The target is a NIPSNAP domain-containing protein from Microbacterium.

Target sequence: MTVLEIRSYVLHPGARQSFHDLFHTKVMPMLADQGIRVVRYGASEHDDVSYVLMRAFDSTLHRDEQEDRFYGSALWREGYREEVLAMIASYQEVVLTLDDATVDALGA

Starting minibinder sequence: GVSRVPSPDGFEITRYEEDLSGLSLAEQAEAVRELREYIMENGDPRETTLELEAAQIVIDVLRARA

Structure prediction before any mutation:
């Protein structure tokens, strides 16, 4: 079983391209360096403000530990946190425990 | 379940959480469909559009594999 986190950002009008550029070029490598599995990320095709981030974890405990480590890190807090958060209007999460192969298929 | 959780940066977010372990793929697809319907009926429409889209993608993958 895999824990899939679907984080759904609503970005400020006009910010989404800058958010994506920063996320793709800076934040994604930082997540990867911490061993956090990103299943997919990107802009919604249905509006001009919505941006999805899907991540996968071994368990809800593993998710809590990896996210606490990443978002509590000096690299994040002193690097890009302020710039990233300034572009976010709100976000919501769906967290599902489901089979590994379904999560693998979402990322293919 | 549904909860409101604080983020360290002053966001208060809605989290929808479901454990689908022990279900068949078809049962998992139906559970996610029910969750999507719940979000559509009870969530803030200013914030739920992408969650509904993402949930449908998960449903479609589960059904294709079922």
């Amino acid at each position: 079983m895999t824990v899939l986190e679907i984080r759904s950002y609503v970005l400020h009008p006009g910010a989404r391209q800058s958010f994506h550029d920063l996320f793709h070029t800076k934040v994604m490598p930082m997540l990867a360096d911490q061993g956090i599995r990103v299943v997919r990320y990107g802009a919604s095709e249905h509006d001009d403000v919505s941006y999805v981030l899907m991540r996968a974890f071994d368990s809800t405990l593993h998710r809590d530990e990896q996210e606490d480590r990443f978002y509590g890190s000096a690299l994040w807090r002193e690097g890009y946190r302020e710039e990233v958060l300034a572009m976010i209007a709100s976000y919501q999460e769906v967290v599902l425990t489901l089979d590994d192969a379904t999560v693998d298929a979402l990322g293919a | 379940g549904v909860s409101r959780v604080p983020s360290p940066d002053g966001f208060e977010i809605t989290r929808y959480e479901e454990d689908l372990s022990g279900l068949s793929l078809a049962e998992q697809a139906e559970a996610v469909r029910e969750l999507r319907e719940y979000i559509m009926e009870n969530g803030d429409p200013r914030e739920t559009t992408l969650e509904l889209e993402a949930a449908q993608i998960v449903i479609d993958v589960l059904r294709a594999r079922a």

All the structures and binding outcomes here are computed predictions, not measurements.

Round 1 makes the substitutions F11V+E53I+L62H in the binder, and computed binding goes down. Phe11 lies against the target's Ile88, Ser90 and Tyr91, whereas the smaller valine only grazes Tyr91. Binder position 53 loses its hydrogen bond to target Ser44, position 62 leaves target Thr102, and the pose shifts. Any of these losses could matter. The starting design remains the template, the best design so far, on which each round builds.

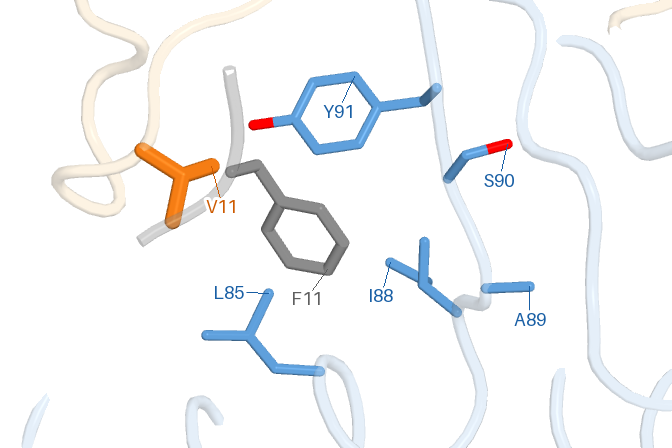
F11V near target Ile88, Ser90 and Tyr91, with the old side chain gray, the new one orange and target residues blue. The close-ups each come from a single predicted structure, whose polar contacts are dashed; the discussion ignores those that don't recur across predictions.

Round 2 tries Y16W+E17F, which lowers computed binding. Both positions sit on the binder's second strand, which pairs with a target strand through backbone hydrogen bonds. Trp16 keeps that pairing and adds a hydrogen bond to target Gln92, while Phe17 reaches target Thr60. These added contacts don't explain the decline.

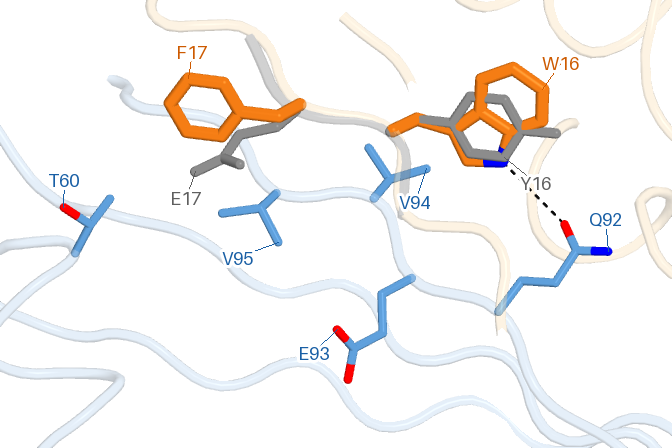
Y16W+E17F beside target Thr60 and Gln92 through Val95.

With E18L+R33A in round 3, computed binding stays about the same. Like the glutamate it replaces, Leu18 touches target Leu96 and bonds to target Val95 and Thr97 through its backbone, which needs no particular side chain. Binder position 33 has no lasting target contact either way. We keep the template, as we do whenever a round is level.

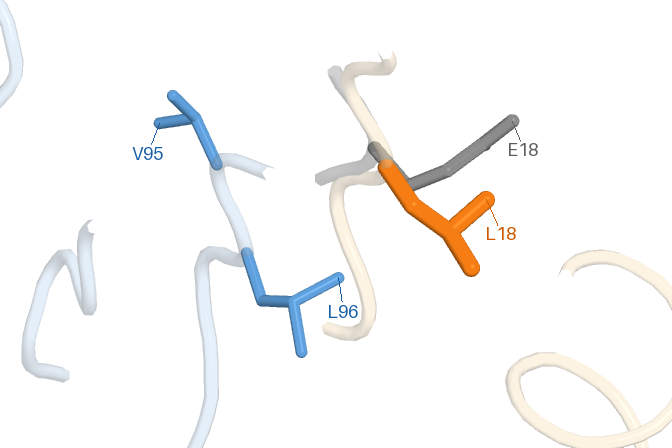
E18L next to target Val95 and Leu96.

Round 4 brings D9W+E18M, and computed binding holds steady. In a binder loop, Asp9 touches target Leu85, and tryptophan spreads across a largely hydrophobic target patch that includes Trp76, Val84, Ile88 and Tyr91. But binder Phe11 loses target Ile88 and Met18 loses target Leu96, so gains and losses may cancel.

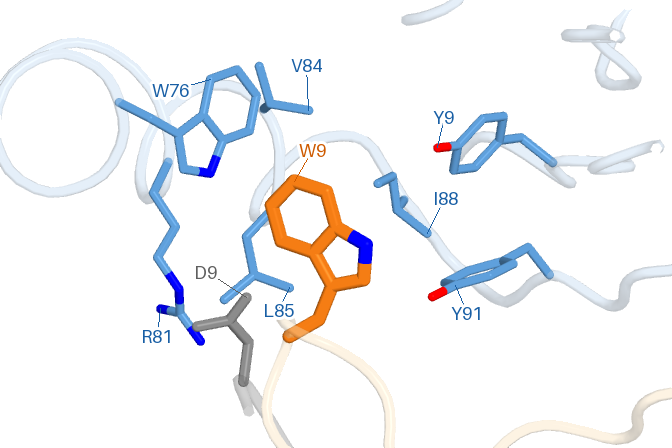
D9W among target Trp76, Arg81, Val84, Leu85, Ile88 and Tyr91.

In round 5, T14V+D44N leaves computed binding essentially unchanged. Valine is close to threonine in shape, and it keeps both the contact with target Gln92 and the backbone bond to target Glu93, suggesting that the hydroxyl is dispensable. Binder position 44, in a loop, makes no steady contact before or after.

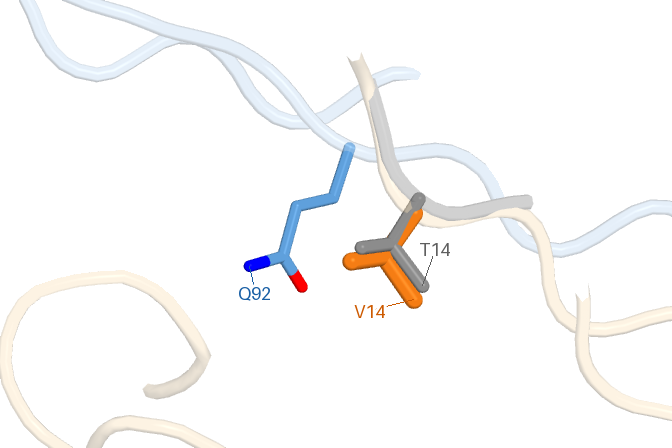
T14V beside target Gln92.

Round 6 combines D9L+I13N+A54I, with no real change in computed binding. Leu9 reaches target Ile88, Ser90 and Tyr91, and Asn13 hydrogen-bonds to that tyrosine but leaves target Glu93. On the binder's second helix, Ile54 adds target Val52 and Met54. Meanwhile binder Phe11 loses Ile88 and Tyr91, so the leucine may largely be taking over surface that was already covered.

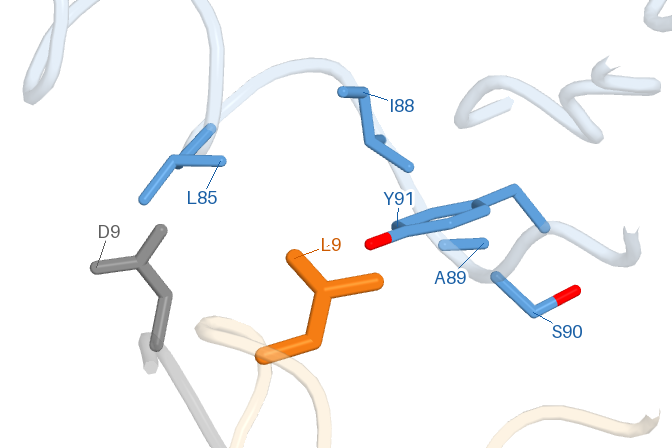
D9L near target Leu85, Ile88, Ser90 and Tyr91, with the old binder laid onto the new pose.

For round 7 we have D9N+I57S, and computed binding is level. Asparagine touches target Leu85 just as aspartate does. Binder position 57 only brushes target Arg40 and Leu106 with either side chain, so there is probably little to lose by shrinking it.

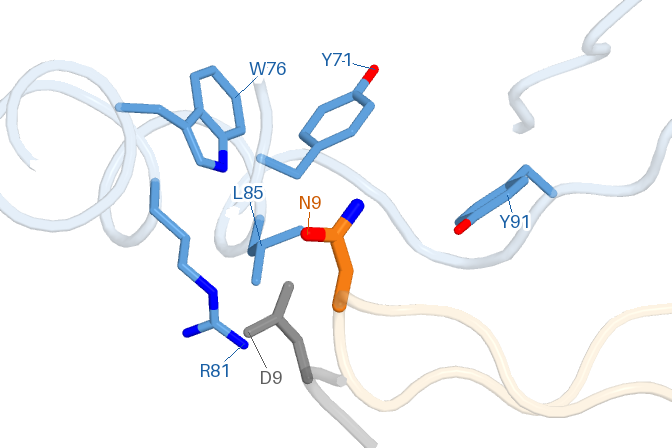
D9N with target Arg81, Leu85 and Tyr91.

Round 8 is D9M+T14Q+R65S. Computed binding goes down. Arg65, at the end of the binder's second helix, forms a salt bridge with target Asp99, hydrogen-bonds to target Thr102 and rests against Ala101 beside it. Serine does none of this. Met9 gains target contacts and Gln14 keeps the old ones, making the missing arginine the likeliest cause, though it isn't tested alone.

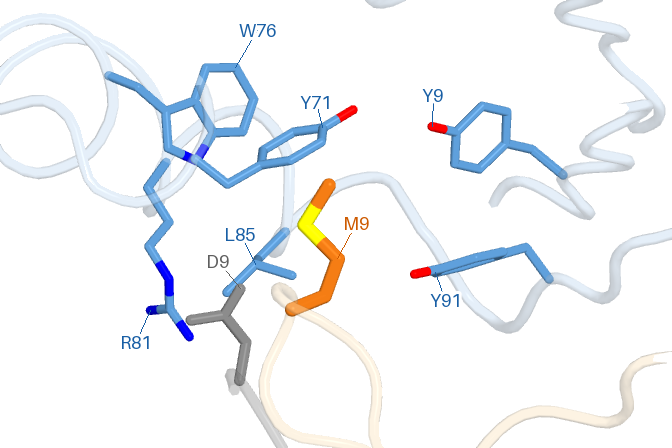
D9M among target Tyr71, Trp76, Arg81, Leu85 and Tyr91.

Round 9 tries Q28R+E51Q, and computed binding goes up. On the binder's first helix, Gln28 hardly reaches target Asp99, while the longer, positively charged arginine forms a salt bridge with it. On the second helix, Gln51 sits more loosely than glutamate against target Ser8, Gln92 and Val94. The new charge pair is a plausible explanation, but removing an acid from the interface may help too. Both substitutions enter the template.

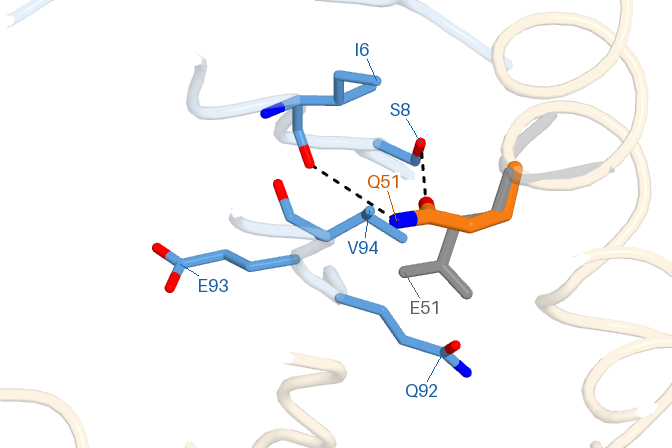
E51Q facing target Ile6, Ser8, Gln92, Glu93 and Val94.

With L62D+R65N in round 10, computed binding falls sharply. Asp62 trades leucine's nonpolar contact with target Thr102 for a hydrogen bond. Asn65 loses the salt bridge to target Asp99, and binder Arg28 no longer lies against that residue. Removing a positive charge and adding a negative one probably suits this acidic spot poorly. The template stays as it is.

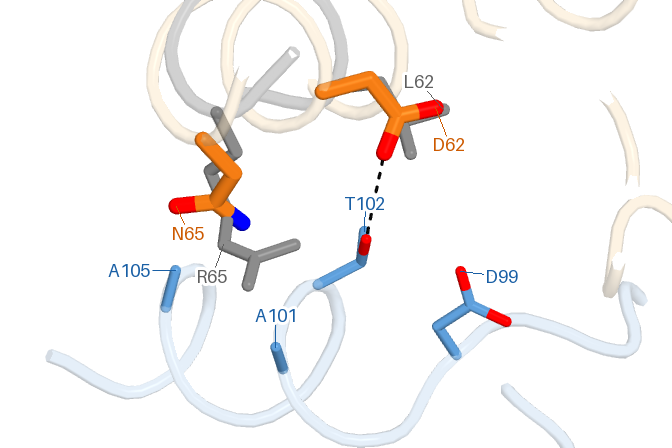
L62D+R65N near target Asp99, Ala101, Thr102 and Ala105.

Round 11 brings T48S+A55L, which raises computed binding. Both sit on the binder's second helix. Ser48 hydrogen-bonds to target Gln92, which threonine only skims, and Leu55 reaches target Val94, where alanine has no steady contact. Binder Gln51 also settles against target Ile6 and bonds to Gln92. The helix seems to fit the target's sheet more closely, and we carry both substitutions forward without knowing their separate shares.

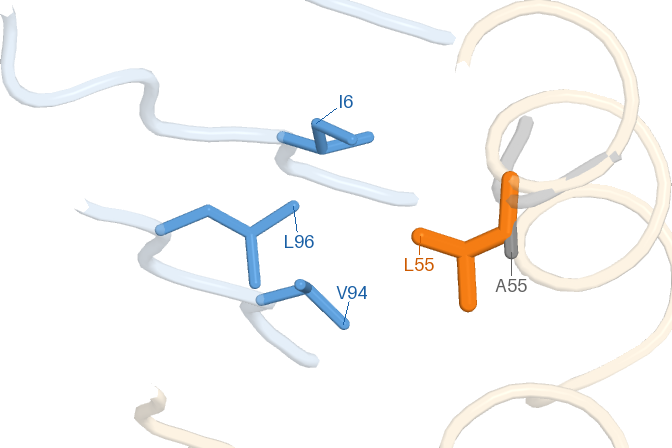
A55L beside target Ile6, Val94 and Leu96.

In round 12, T14Q+I57R leaves computed binding about where it was. Binder position 14 keeps its backbone bond to target Glu93. Arg57 makes fuller contact than isoleucine with target Arg40 and Leu106, but it brings like charges together, which may offset the benefit.

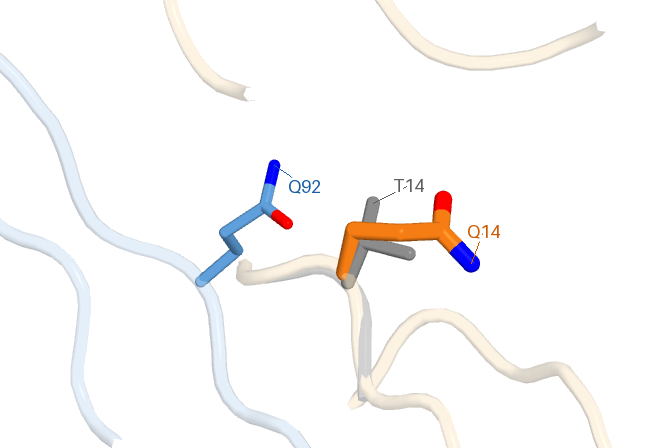
T14Q next to target Gln92.

Round 13 makes Y16I+E18S, and computed binding drops. The backbone pairing survives, but Ile16 loses tyrosine's contact with target Val94, and Ser18 loses glutamate's contact with target Leu96. Binder Ser48 also gives up its hydrogen bond to target Gln92. This suggests that covering the target's hydrophobic side chains adds something beyond strand pairing. Neither substitution is kept.

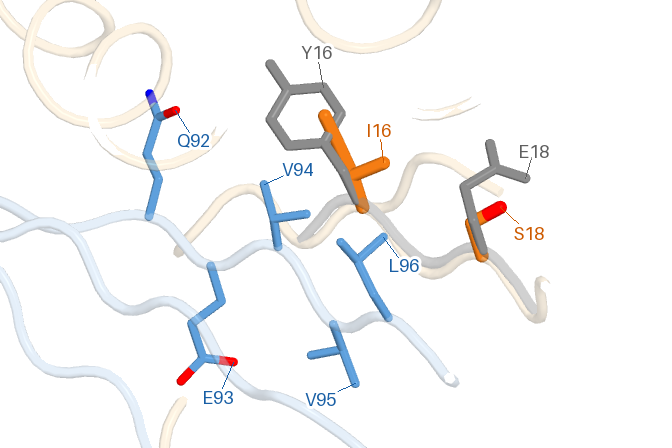
Y16I+E18S along target Gln92 through Leu96.

Round 14 is R15M+T49V+L50A. Computed binding goes up. Binder Arg15 has a salt bridge with target Glu93 but sits close to the positive target Arg63. Methionine sheds both the attraction and the repulsion while still touching target Val95. On the binder's helix, Val49 gains target Ser50, and the small Ala50 touches target Ser8 and Ser50, giving up leucine's contacts with Ser44, Tyr51 and Val52.

The backbones of binder Glu47 and Gln51 now hydrogen-bond to target Ser8. Relief of repulsion or a more closely seated helix could account for the gain, and all three substitutions join the template.

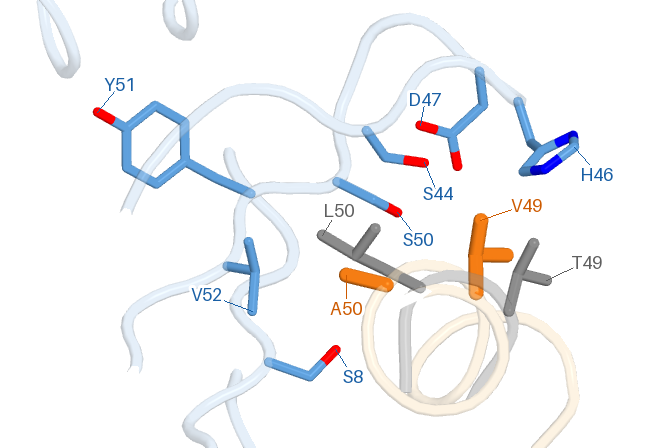
T49V+L50A near target Ser8, Ser44, Ser50, Tyr51 and Val52.

Round 15 combines T14R+E47Q+A50K, and computed binding goes down a long way. Arg14 keeps the backbone bond to target Glu93, and Gln47 still bonds to target Ser90. Lys50 stretches to target Ala43, Ser44, Tyr51 and Val52, while binder Val49 loses target Ser50, and binder Gln51 loses target Ile6 and its backbone bond to Ser8. A long side chain at position 50 may unseat the helix, although the three substitutions also all make the binder more positive. We keep the template.

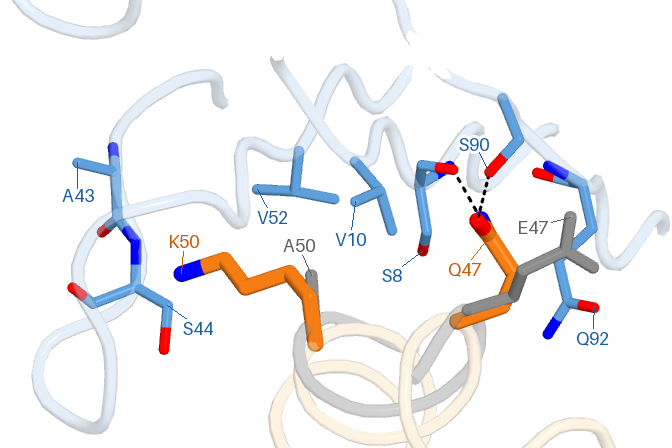
E47Q+A50K among target Ser8, Val10, Ala43, Ser44, Val52, Ser90 and Gln92.

With V49I+V58M in round 16, computed binding hardly moves. Ile49 adds target Asp47, and Met58 extends beyond target Leu106 to Leu4 and Leu96. However, binder Leu55 comes away from target Val94, and binder Val61 from target Thr102. The extra bulk appears to redistribute contact without improving the fit.

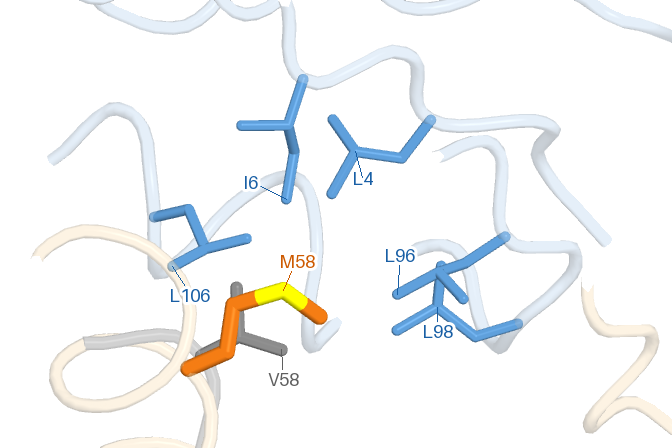
V58M among target Leu4, Ile6, Leu96, Leu98 and Leu106.

Round 17 tries D9E+I13L+R65A, which sends computed binding down. Binder position 9 swaps a salt bridge with target Arg81 for one with target Arg7, and Leu13 keeps isoleucine's contacts. Ala65 loses the arginine's whole hold on target Asp99, Ala101 and Thr102, and binder Arg28 again loosens from Asp99. That site is the probable cause, and the template is unchanged.

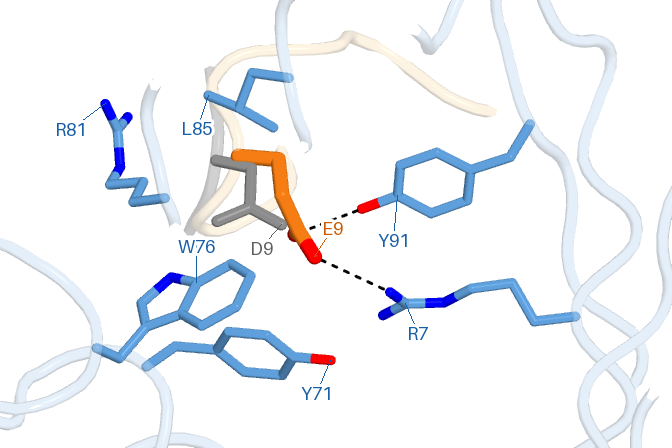
D9E near target Arg7, Tyr71, Arg81, Leu85 and Tyr91.

The best design overall is therefore the template from round 14. It carries R15M+Q28R+T48S+T49V+L50A+E51Q+A55L, its modelled interface is confident, and its computed binding is far better than that of the starting design.

Final sequence: GVSRVPSPDGFEITMYEEDLSGLSLAERAEAVRELREYIMENGDPRESVAQLEALQIVIDVLRARA

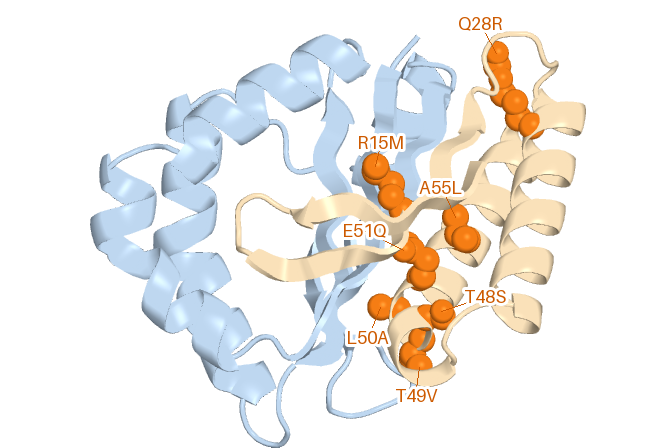
The whole final complex, with the target pale blue, the binder pale orange and side chains that differ from the start as orange spheres.

So what does this target want? The predictions favor a binder strand whose backbone pairs with target Glu93, Val95 and Thr97, with side chains such as Tyr16 and Glu18 covering target Val94 and Leu96. The best design keeps an aromatic Phe11 against target Ile88 and Tyr91, and has an uncharged methionine at position 15, where arginine meets a like charge.

Around target Asp99, the predictions favor long, positive side chains at binder positions 28 and 65, with a nonpolar Leu62 against target Thr102. Every round that replaces Arg65 lowers computed binding, though always alongside other substitutions. Along the binder's second helix, the favored combination is a small Ser48 and Ala50, a neutral Gln51, and hydrophobic Val49 and Leu55.

The things to avoid, on these predictions, are short side chains at binder position 65, an acid at 62, a long, charged residue at 50, and trimming the strand's side chains, each inferred from combined substitutions. Extra bulk at binder positions 9, 54, 57 or 58 reaches more of the target, but brings no predicted gain in the combinations tried.